The target was a cupin type-2 domain-containing protein from Bdellovibrio bacteriovorus: MKIIKRAEFQHKQLSSQRTGEVFSRSVVLSELLGMQDVFVHHDIIVPGHRASSPHYHAEVEEFVFVIKGTATIHEGDEASFAKPGDCVVFFPQNENKHFVANDSNEDLEILVVSKSLNTVDVVY

The starting binder was a nanobody (VHH), numbered sequentially along its chain: QVQLVETGGGLVQPGGSLRLSCTASGFTGGIRLGTWYRQAPGKQRELVAVINSSGSKANYTDSVRGRFTISRDNTKNMVYLQMNSLKPEDTAVYYCNVNLSDSWGQGTQVTVSS

A model of the two together, with the target as the first chain:
């Protein structure tokens, strides 16, 4: 077995290279654990930020688990809130683009899980 | 450019009600997503209610669920917030937005005090 302690997480600031928009601070846990088949990252999103630009996936399901704070979940023209312990799935081939935002006054922490692919699966 | 005008704020006692209105203009394609935010003194603006394009689905934060109702009138490009059972914690400037625009109105002050 392989264990990584929370104190060992080294989050990296993500940003859009096209716009400079600041996204989440992220650590790819699947890389640190040497996982091959499942992609896992832990994200911290500060108030007023979002985790990504709007997008959808061609092939993979994307699972989101809320650890702390309140997420705003956007898909197409719909939005919902997710609280700690809530689960969200984004299905592939849904052209209603999605993203997760922090529209609260507290930090948002989420775990994101998907199938690993050798190719880019995200459509903007 | 999107223009947003909020009205209907005021001073009320705890347990009172107010109805906020949002007039939106300066965009095409109608309102696809309607939103209400609030900003209390010393805090960042927070989203409290959302409504989808048809008005068939609305979502709320826990702090306002069961007390606030978001609604819309697509023919007038308006979004509303009915606020019931108001508490001192609801005191804030209220802002609407449509379609996640980059524009903000001046907001409307809601003050709940005994």
């Amino acid at each position: 077995m392989k264990i990584i302690k929370r104190a060992e997480f080294q989050h990296k600031q993500l940003s859009s290279q096209r716009t400079g928009e600041v996204f989440s601070r992220s650590v790819v846990l699947s890389e640190l654990l040497g996982m091959q088949d499942v992609f896992v990252h832990h994200d911290i999103i500060v108030p007023g930020h979002r985790a990504s630009s709007p997008h959808y996936h061609a092939e993979v399901e994307e699972f989101v688990f809320v650890i702390k704070g309140t997420a705003t979940i956007h898909e197409g023209d719909e939005a919902s809130f997710a609280k700690p312990g809530d689960c969200v799935v984004f299905f592939p081939q849904n052209e209603n683009k999605h993203f997760v935002a922090n529209d609260s006054n507290e930090d948002l922490e989420i775990l994101v899980v998907s199938k690993s692919l050798n190719t880019v699966d995200v459509v903007y | 450019q999107v223009q947003l005008v909020e009205t209907g704020g005021g001073l009320v006692q705890p347990g009172g009600s107010l109805r906020l209105s949002c007039t939106a203009s300066g965009f095409t394609g109608g309102i696809r997503l309607g939103t209400w935010y609030r900003q209390a003194p010393g805090k960042q603006r927070e989203l409290v209610a959302v409504i989808n394009s048809s008005g068939s689905k609305a979502n709320y934060t826990d702090s306002v669920r069961g007390r606030f109702t978001i609604s819309r009138d697509n023919t007038k490009n308006m979004v509303y917030l009915q606020m019931n059972s108001l508490k001192p914690e609801d005191t804030a400037v209220y802002y609407c937005n449509v379609n996640l625009s980059d524009s903000w109105g001046q907001g409307t002050q809601v003050t709940v005090s005994s």

The site centred on the target's strand from Glu78 to Phe81, with Thr72, His74 and Phe99 in other strands and Asp77, Lys83 and Asp103 to Asn105 in loops. The binder met it with all three CDRs and part of its framework. All structures and binding effects here came from computation, not experiment. Each variant was compared with the template, the best design up to that point.

## Variant 1: positions 52 and 100

The binder received serine in place of Asn52 (CDR2), which grazed the target's Asp77 and Glu78, and glycine in place of Leu100 (CDR3), which rested on its His74 and Phe99. The pair appeared highly detrimental to predicted binding. No reliable pose emerged. Glycine may have removed useful hydrophobic contact, but the two effects could not be separated.

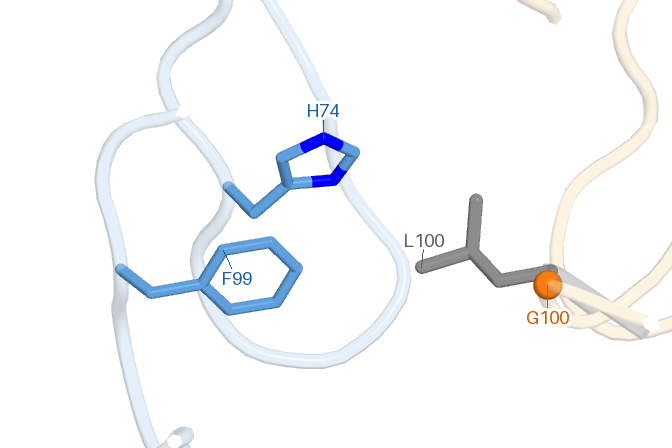
Glycine in place of Leu100, overlaid on the template's pose near His74 and Phe99, with the old side chain gray, the new residue orange and the target blue. Each close-up shows one of several predicted models, with close polar atoms joined by dashes; the text goes by what most predictions agree on, which may be fewer bonds.

## Variant 2: position 33

Phenylalanine went in place of Leu33 (CDR1), which lightly brushed the target's His74 and Asp77 to Ala79. The predicted binding outlook was strongly negative. The complex could not be modelled with confidence, perhaps because a rigid ring needed more room than was available.

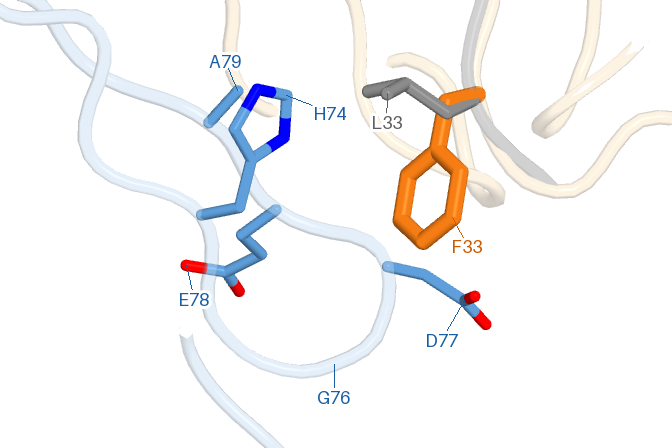
Phenylalanine in place of Leu33, overlaid on the template's pose near His74 and Gly76 to Ala79.

## Variant 3: positions 50 and 54

CDR2 took isoleucine in place of Val50, which lay against the target's Ala79, and valine in place of Ser54, which made no lasting contact. Bearing both, the binder was predicted to bind more strongly, and it became the template.

Ile50 reached across the target's Ala79, Ser80 and Phe81, while Val54 touched Glu78. The binder's Asn52 now leaned on Glu78 and hydrogen-bonded to the Ala79 backbone. Its Lys57 lost a salt bridge to Glu78, and its Asn59 lost hydrogen bonds to Ala79 and Ser80. Better coverage of the strand plausibly outweighed those losses, though neither substitution could be credited alone.

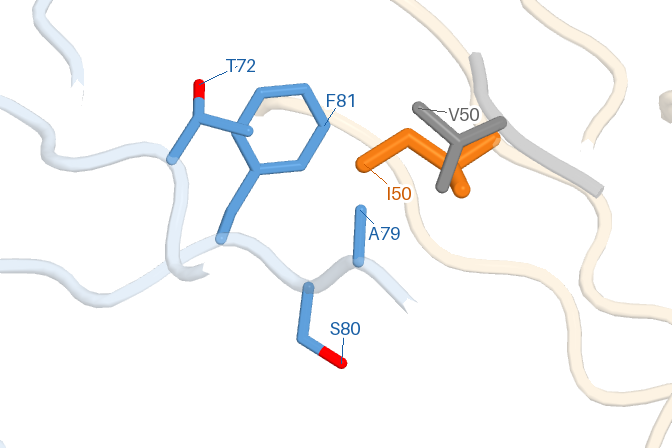
Isoleucine in place of Val50, with the target's Thr72, Ala79, Ser80 and Phe81.

## Variant 4: position 59

Aspartate went in place of Asn59 (CDR2), which sat against the target's Ser80 and Phe81. With this substitution, engagement was predicted to be enhanced, and it was carried forward.

Asp59 still touched Phe81 and also hydrogen-bonded to its backbone, while the binder's Glu46 gained contact with the target's Ser104. A carboxylate is a good acceptor for a backbone NH, which may explain the gain from so similar a shape.

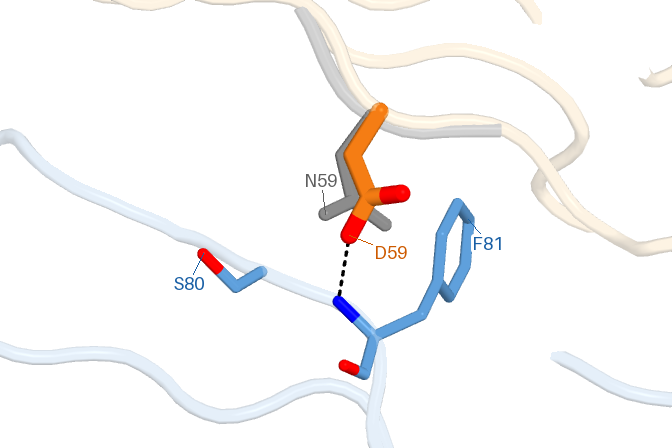
Aspartate in place of Asn59, with the target's Ser80 and Phe81.

## Variant 5: position 33

Tyrosine went in place of Leu33, which now rested on the target's Ala79. It appeared very harmful to predicted binding. Tyr33 touched both Asp77 and Ala79, and the binder's Asp59 added a hydrogen bond to the target's Ser80. These gains did not explain the result, but the parallel with phenylalanine suggested that rings suited this position poorly.

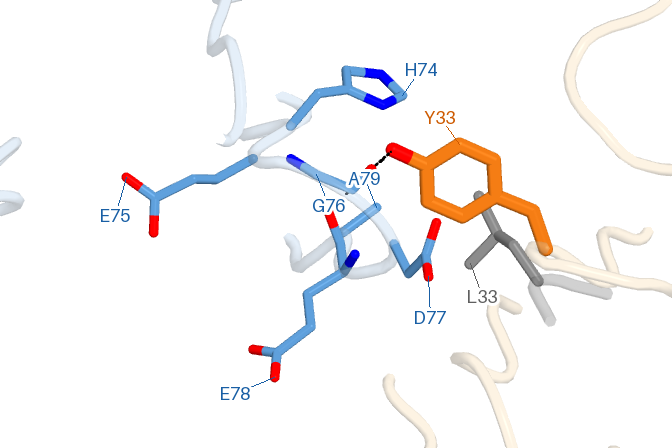
Tyrosine in place of Leu33, with the target's His74 to Ala79.

## Variant 6: position 32

Asparagine went in place of Arg32 (CDR1), which lay along the target's Asp77 and formed a salt bridge with it. The computed outlook was sharply negative.

Asn32 kept the contact, but offered only a neutral hydrogen bond. The binder's Asn52 lost its hold on the target's Glu78 and Ala79, and its Glu46 left Ser104. The charge pair had probably helped to seat the wider interface.

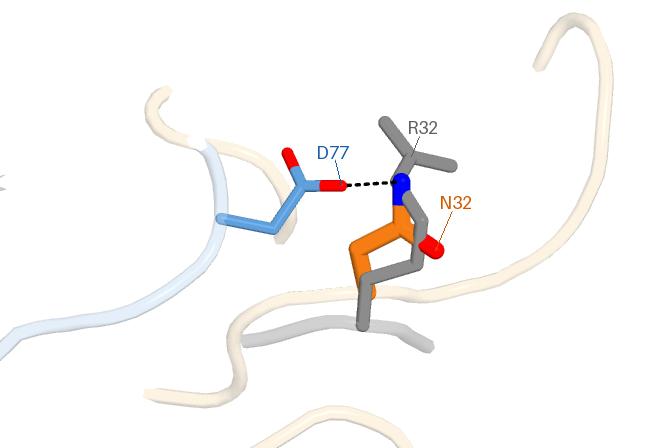
Asparagine in place of Arg32, with the target's Asp77.

## Variant 7: position 52

Tyrosine went in place of Asn52, which touched the target's Glu78 and hydrogen-bonded to the Ala79 backbone. So substituted, the binder was predicted to bind far less strongly. No dependable pose was found. A large ring probably could not fit where a short polar group had approached the backbone.

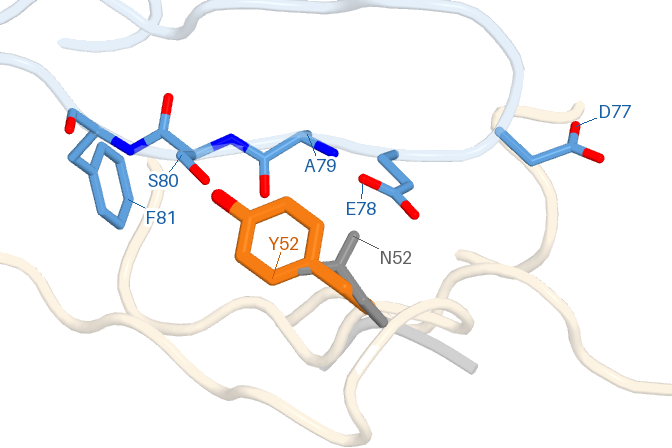
Tyrosine in place of Asn52, overlaid on the template's pose near Asp77 to Phe81.

## Variant 8: positions 33 and 50

The binder received isoleucine in place of Leu33, which touched the target's Ala79, and phenylalanine in place of Ile50, which spanned Ala79 to Phe81. Engagement was predicted to be severely impaired.

Ile33 only skimmed Asp77 and Ala79. Phe50 covered the same three residues as before, but the binder's Asp59 lost its bond to the Phe81 backbone. The ring may have pushed the strand away, or the altered branching at 33 may have loosened the fit.

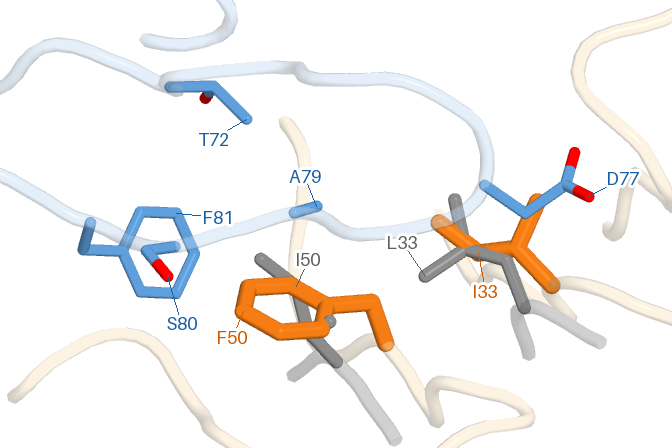
Phenylalanine in place of Ile50 and isoleucine in place of Leu33, with the target's Thr72, Asp77 and Ala79 to Phe81.

## Variant 9: position 50

Leucine went in place of Ile50, the side chain lying across the target's Ala79 to Phe81. The substitution appeared inconsequential for predicted binding, and the template stayed.

Leu50 covered the same stretch. The binder's Asp59 gained a hydrogen bond to the target's Ser80, while its Leu47 lost contact with Thr72. Aliphatic bulk seemed to matter more here than the position of the branch.

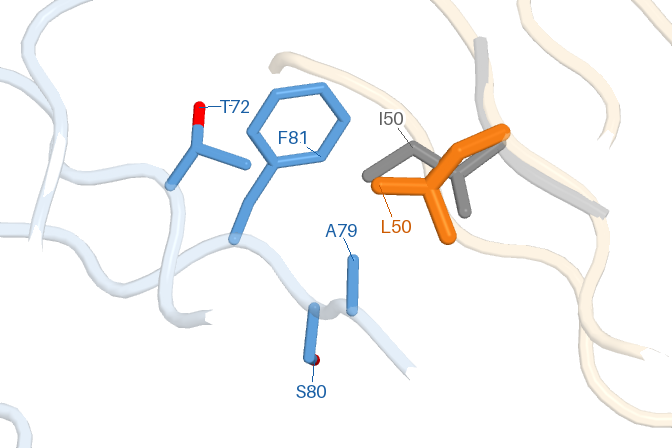
Leucine in place of Ile50, with the target's Thr72 and Ala79 to Phe81.

## Variant 10: positions 33 and 59

Valine went in place of Leu33, which met the target's Ala79, and serine in place of Asp59, which bonded to the Phe81 backbone. The predicted outlook was decidedly negative. The pose was too uncertain to interpret. Both side chains were shorter, so either might have fallen short of the strand.

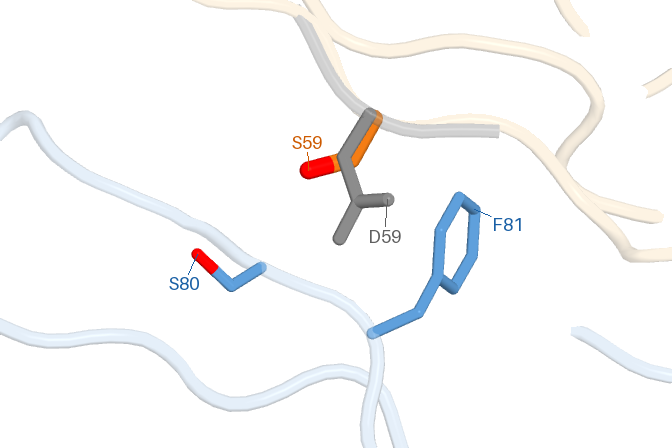
Serine in place of Asp59, overlaid on the template's pose near Ser80 and Phe81.

## Variant 11: positions 33 and 59

The same contacts with the target's Ala79 and Phe81 were probed with lysine in place of Leu33 and alanine in place of Asp59. Bearing these, the binder was expected to bind much more weakly.

Lys33 hydrogen-bonded to the target's His74 and touched Asp77 and Ala79, and the binder's Val54 gained a backbone hydrogen bond with Glu78. Ala59 touched Ser80 and Phe81 but had no side-chain acceptor. The lost bond to Phe81, or the cost of burying lysine's charge, may have outweighed the additions.

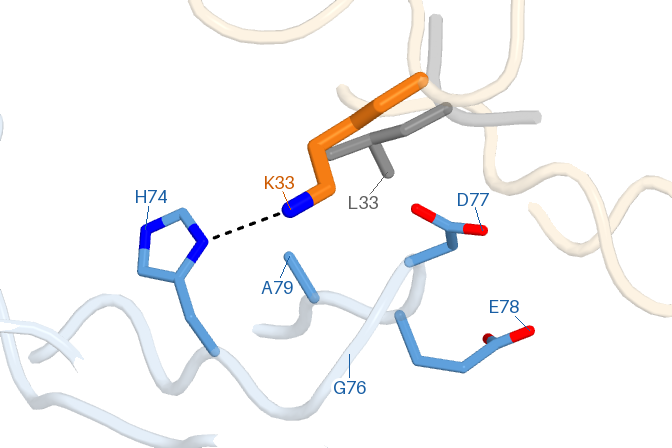
Lysine in place of Leu33, with the target's His74 and Gly76 to Ala79.

## Variant 12: position 32

Serine went in place of Arg32, the salt-bridge partner of the target's Asp77. Engagement was predicted to be impaired. Ser32 still touched Asp77, but the bridge vanished and the binder's Asn52 again lost Glu78 and Ala79. Both neutral replacements thus pointed to arginine's charge and reach, although the contacts did not clearly explain why serine cost less than asparagine.

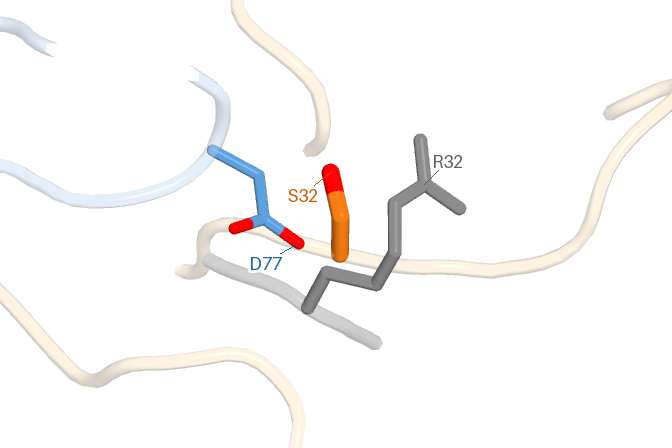
Serine in place of Arg32, with the target's Asp77.

## Variant 13: positions 52 and 100

The binder took phenylalanine in place of Asn52, which held the target's Glu78 and Ala79, and arginine in place of Leu100, which rested on His74. Together they appeared highly detrimental to predicted binding. No convincing complex formed in the model. The ring at 52 echoed the earlier tyrosine and might have sufficed, leaving arginine's own effect unknown.

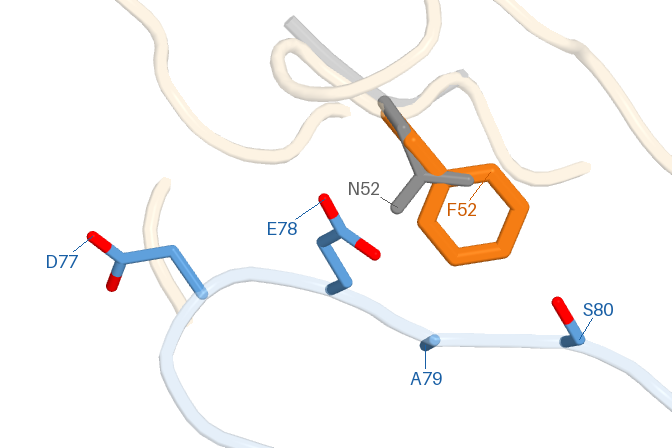
Phenylalanine in place of Asn52, overlaid on the template's pose near Asp77 to Ser80.

## Variant 14: positions 59 and 100

Glycine went in place of Asp59, which bonded to the target's Phe81 backbone, and isoleucine in place of Leu100, which contacted His74. The computed outlook was strongly negative. No trustworthy pose resulted. Losing the carboxylate was a plausible cause, but the reshaped side chain at 100 could also have contributed.

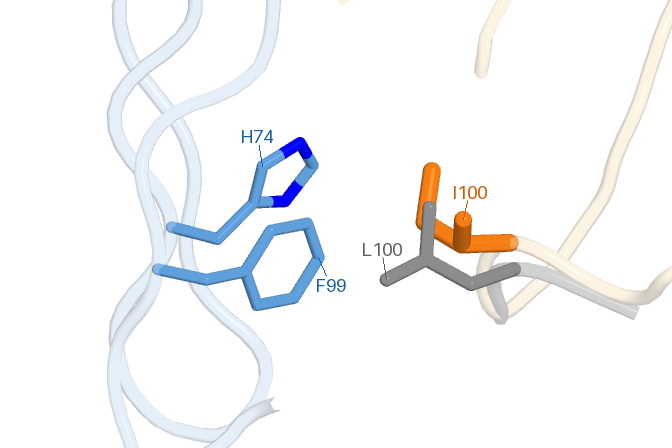
Isoleucine in place of Leu100, overlaid on the template's pose near His74 and Phe99.

## Variant 15: position 59

Isoleucine went in place of Asp59, which both touched and hydrogen-bonded to the target's Phe81. With this alone, the binder was predicted to bind far less strongly. Its placement became uncertain. Despite the nearby aromatic ring, this position apparently needed a polar partner for the backbone more than added hydrophobic surface.

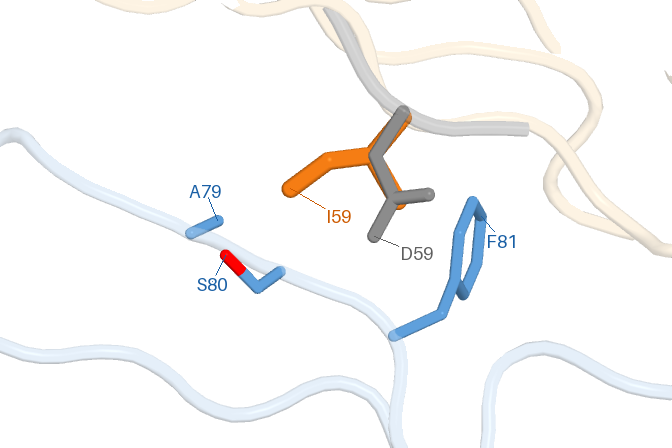
Isoleucine in place of Asp59, overlaid on the template's pose near Ala79 to Phe81.

## Variant 16: position 52

Serine went in place of Asn52, which lay against the target's Glu78 and bonded to the Ala79 backbone. Engagement was predicted to be preserved, and the template was retained.

Ser52 kept both interactions and added a hydrogen bond to Glu78, while the binder's Asp59 gained one to the target's Ser80. A small polar residue seemed sufficient. This cast suspicion on the binder's Gly100 in variant 1, although that template had been different.

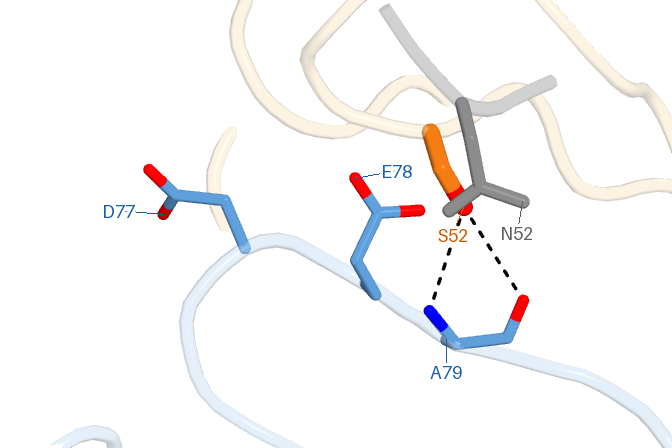
Serine in place of Asn52, with the target's Asp77, Glu78 and Ala79.

## The resulting design

The best design was variant 4, carrying Ile50, Val54 and Asp59: QVQLVETGGGLVQPGGSLRLSCTASGFTGGIRLGTWYRQAPGKQRELVAIINSVGSKADYTDSVRGRFTISRDNTKNMVYLQMNSLKPEDTAVYYCNVNLSDSWGQGTQVTVSS

It was predicted to bind far better than the starting nanobody, with a confidently modelled interface.

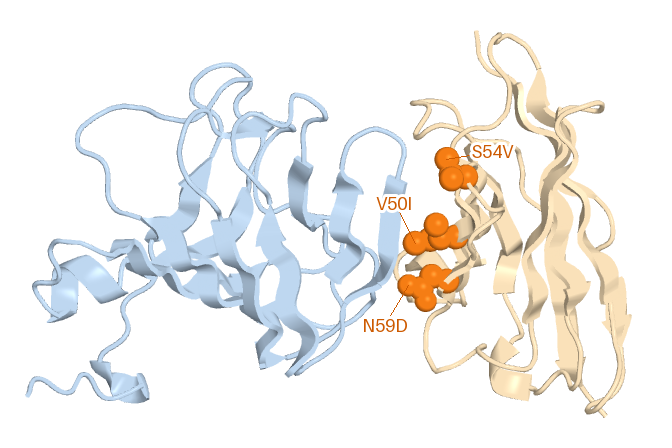
The final complex, with the target pale blue, the binder pale orange and the substituted side chains as orange spheres.

The predictions favored a binder that fitted closely along the target's Asp77 to Phe81. Binder position 32 called for arginine opposite Asp77, and position 50 for isoleucine or leucine across Ala79 to Phe81. Position 52 suited asparagine or serine and position 59 aspartate, each hydrogen-bonding to the target's backbone. Leucine remained the safest choice at 33, against Ala79, and at 100, against His74, although 100 was never varied alone.

The binder's framework supplied further contacts that went untested: Leu47 with the target's Thr72, Phe81 and Asp103, Gln44 with Asn105, and a salt bridge from Asp62 to Lys83. The predictions argued against aromatic rings at binder positions 33 and 52, short neutral residues at 32, and the loss of a polar acceptor at 59. Extra contacts alone did not reliably improve predicted binding.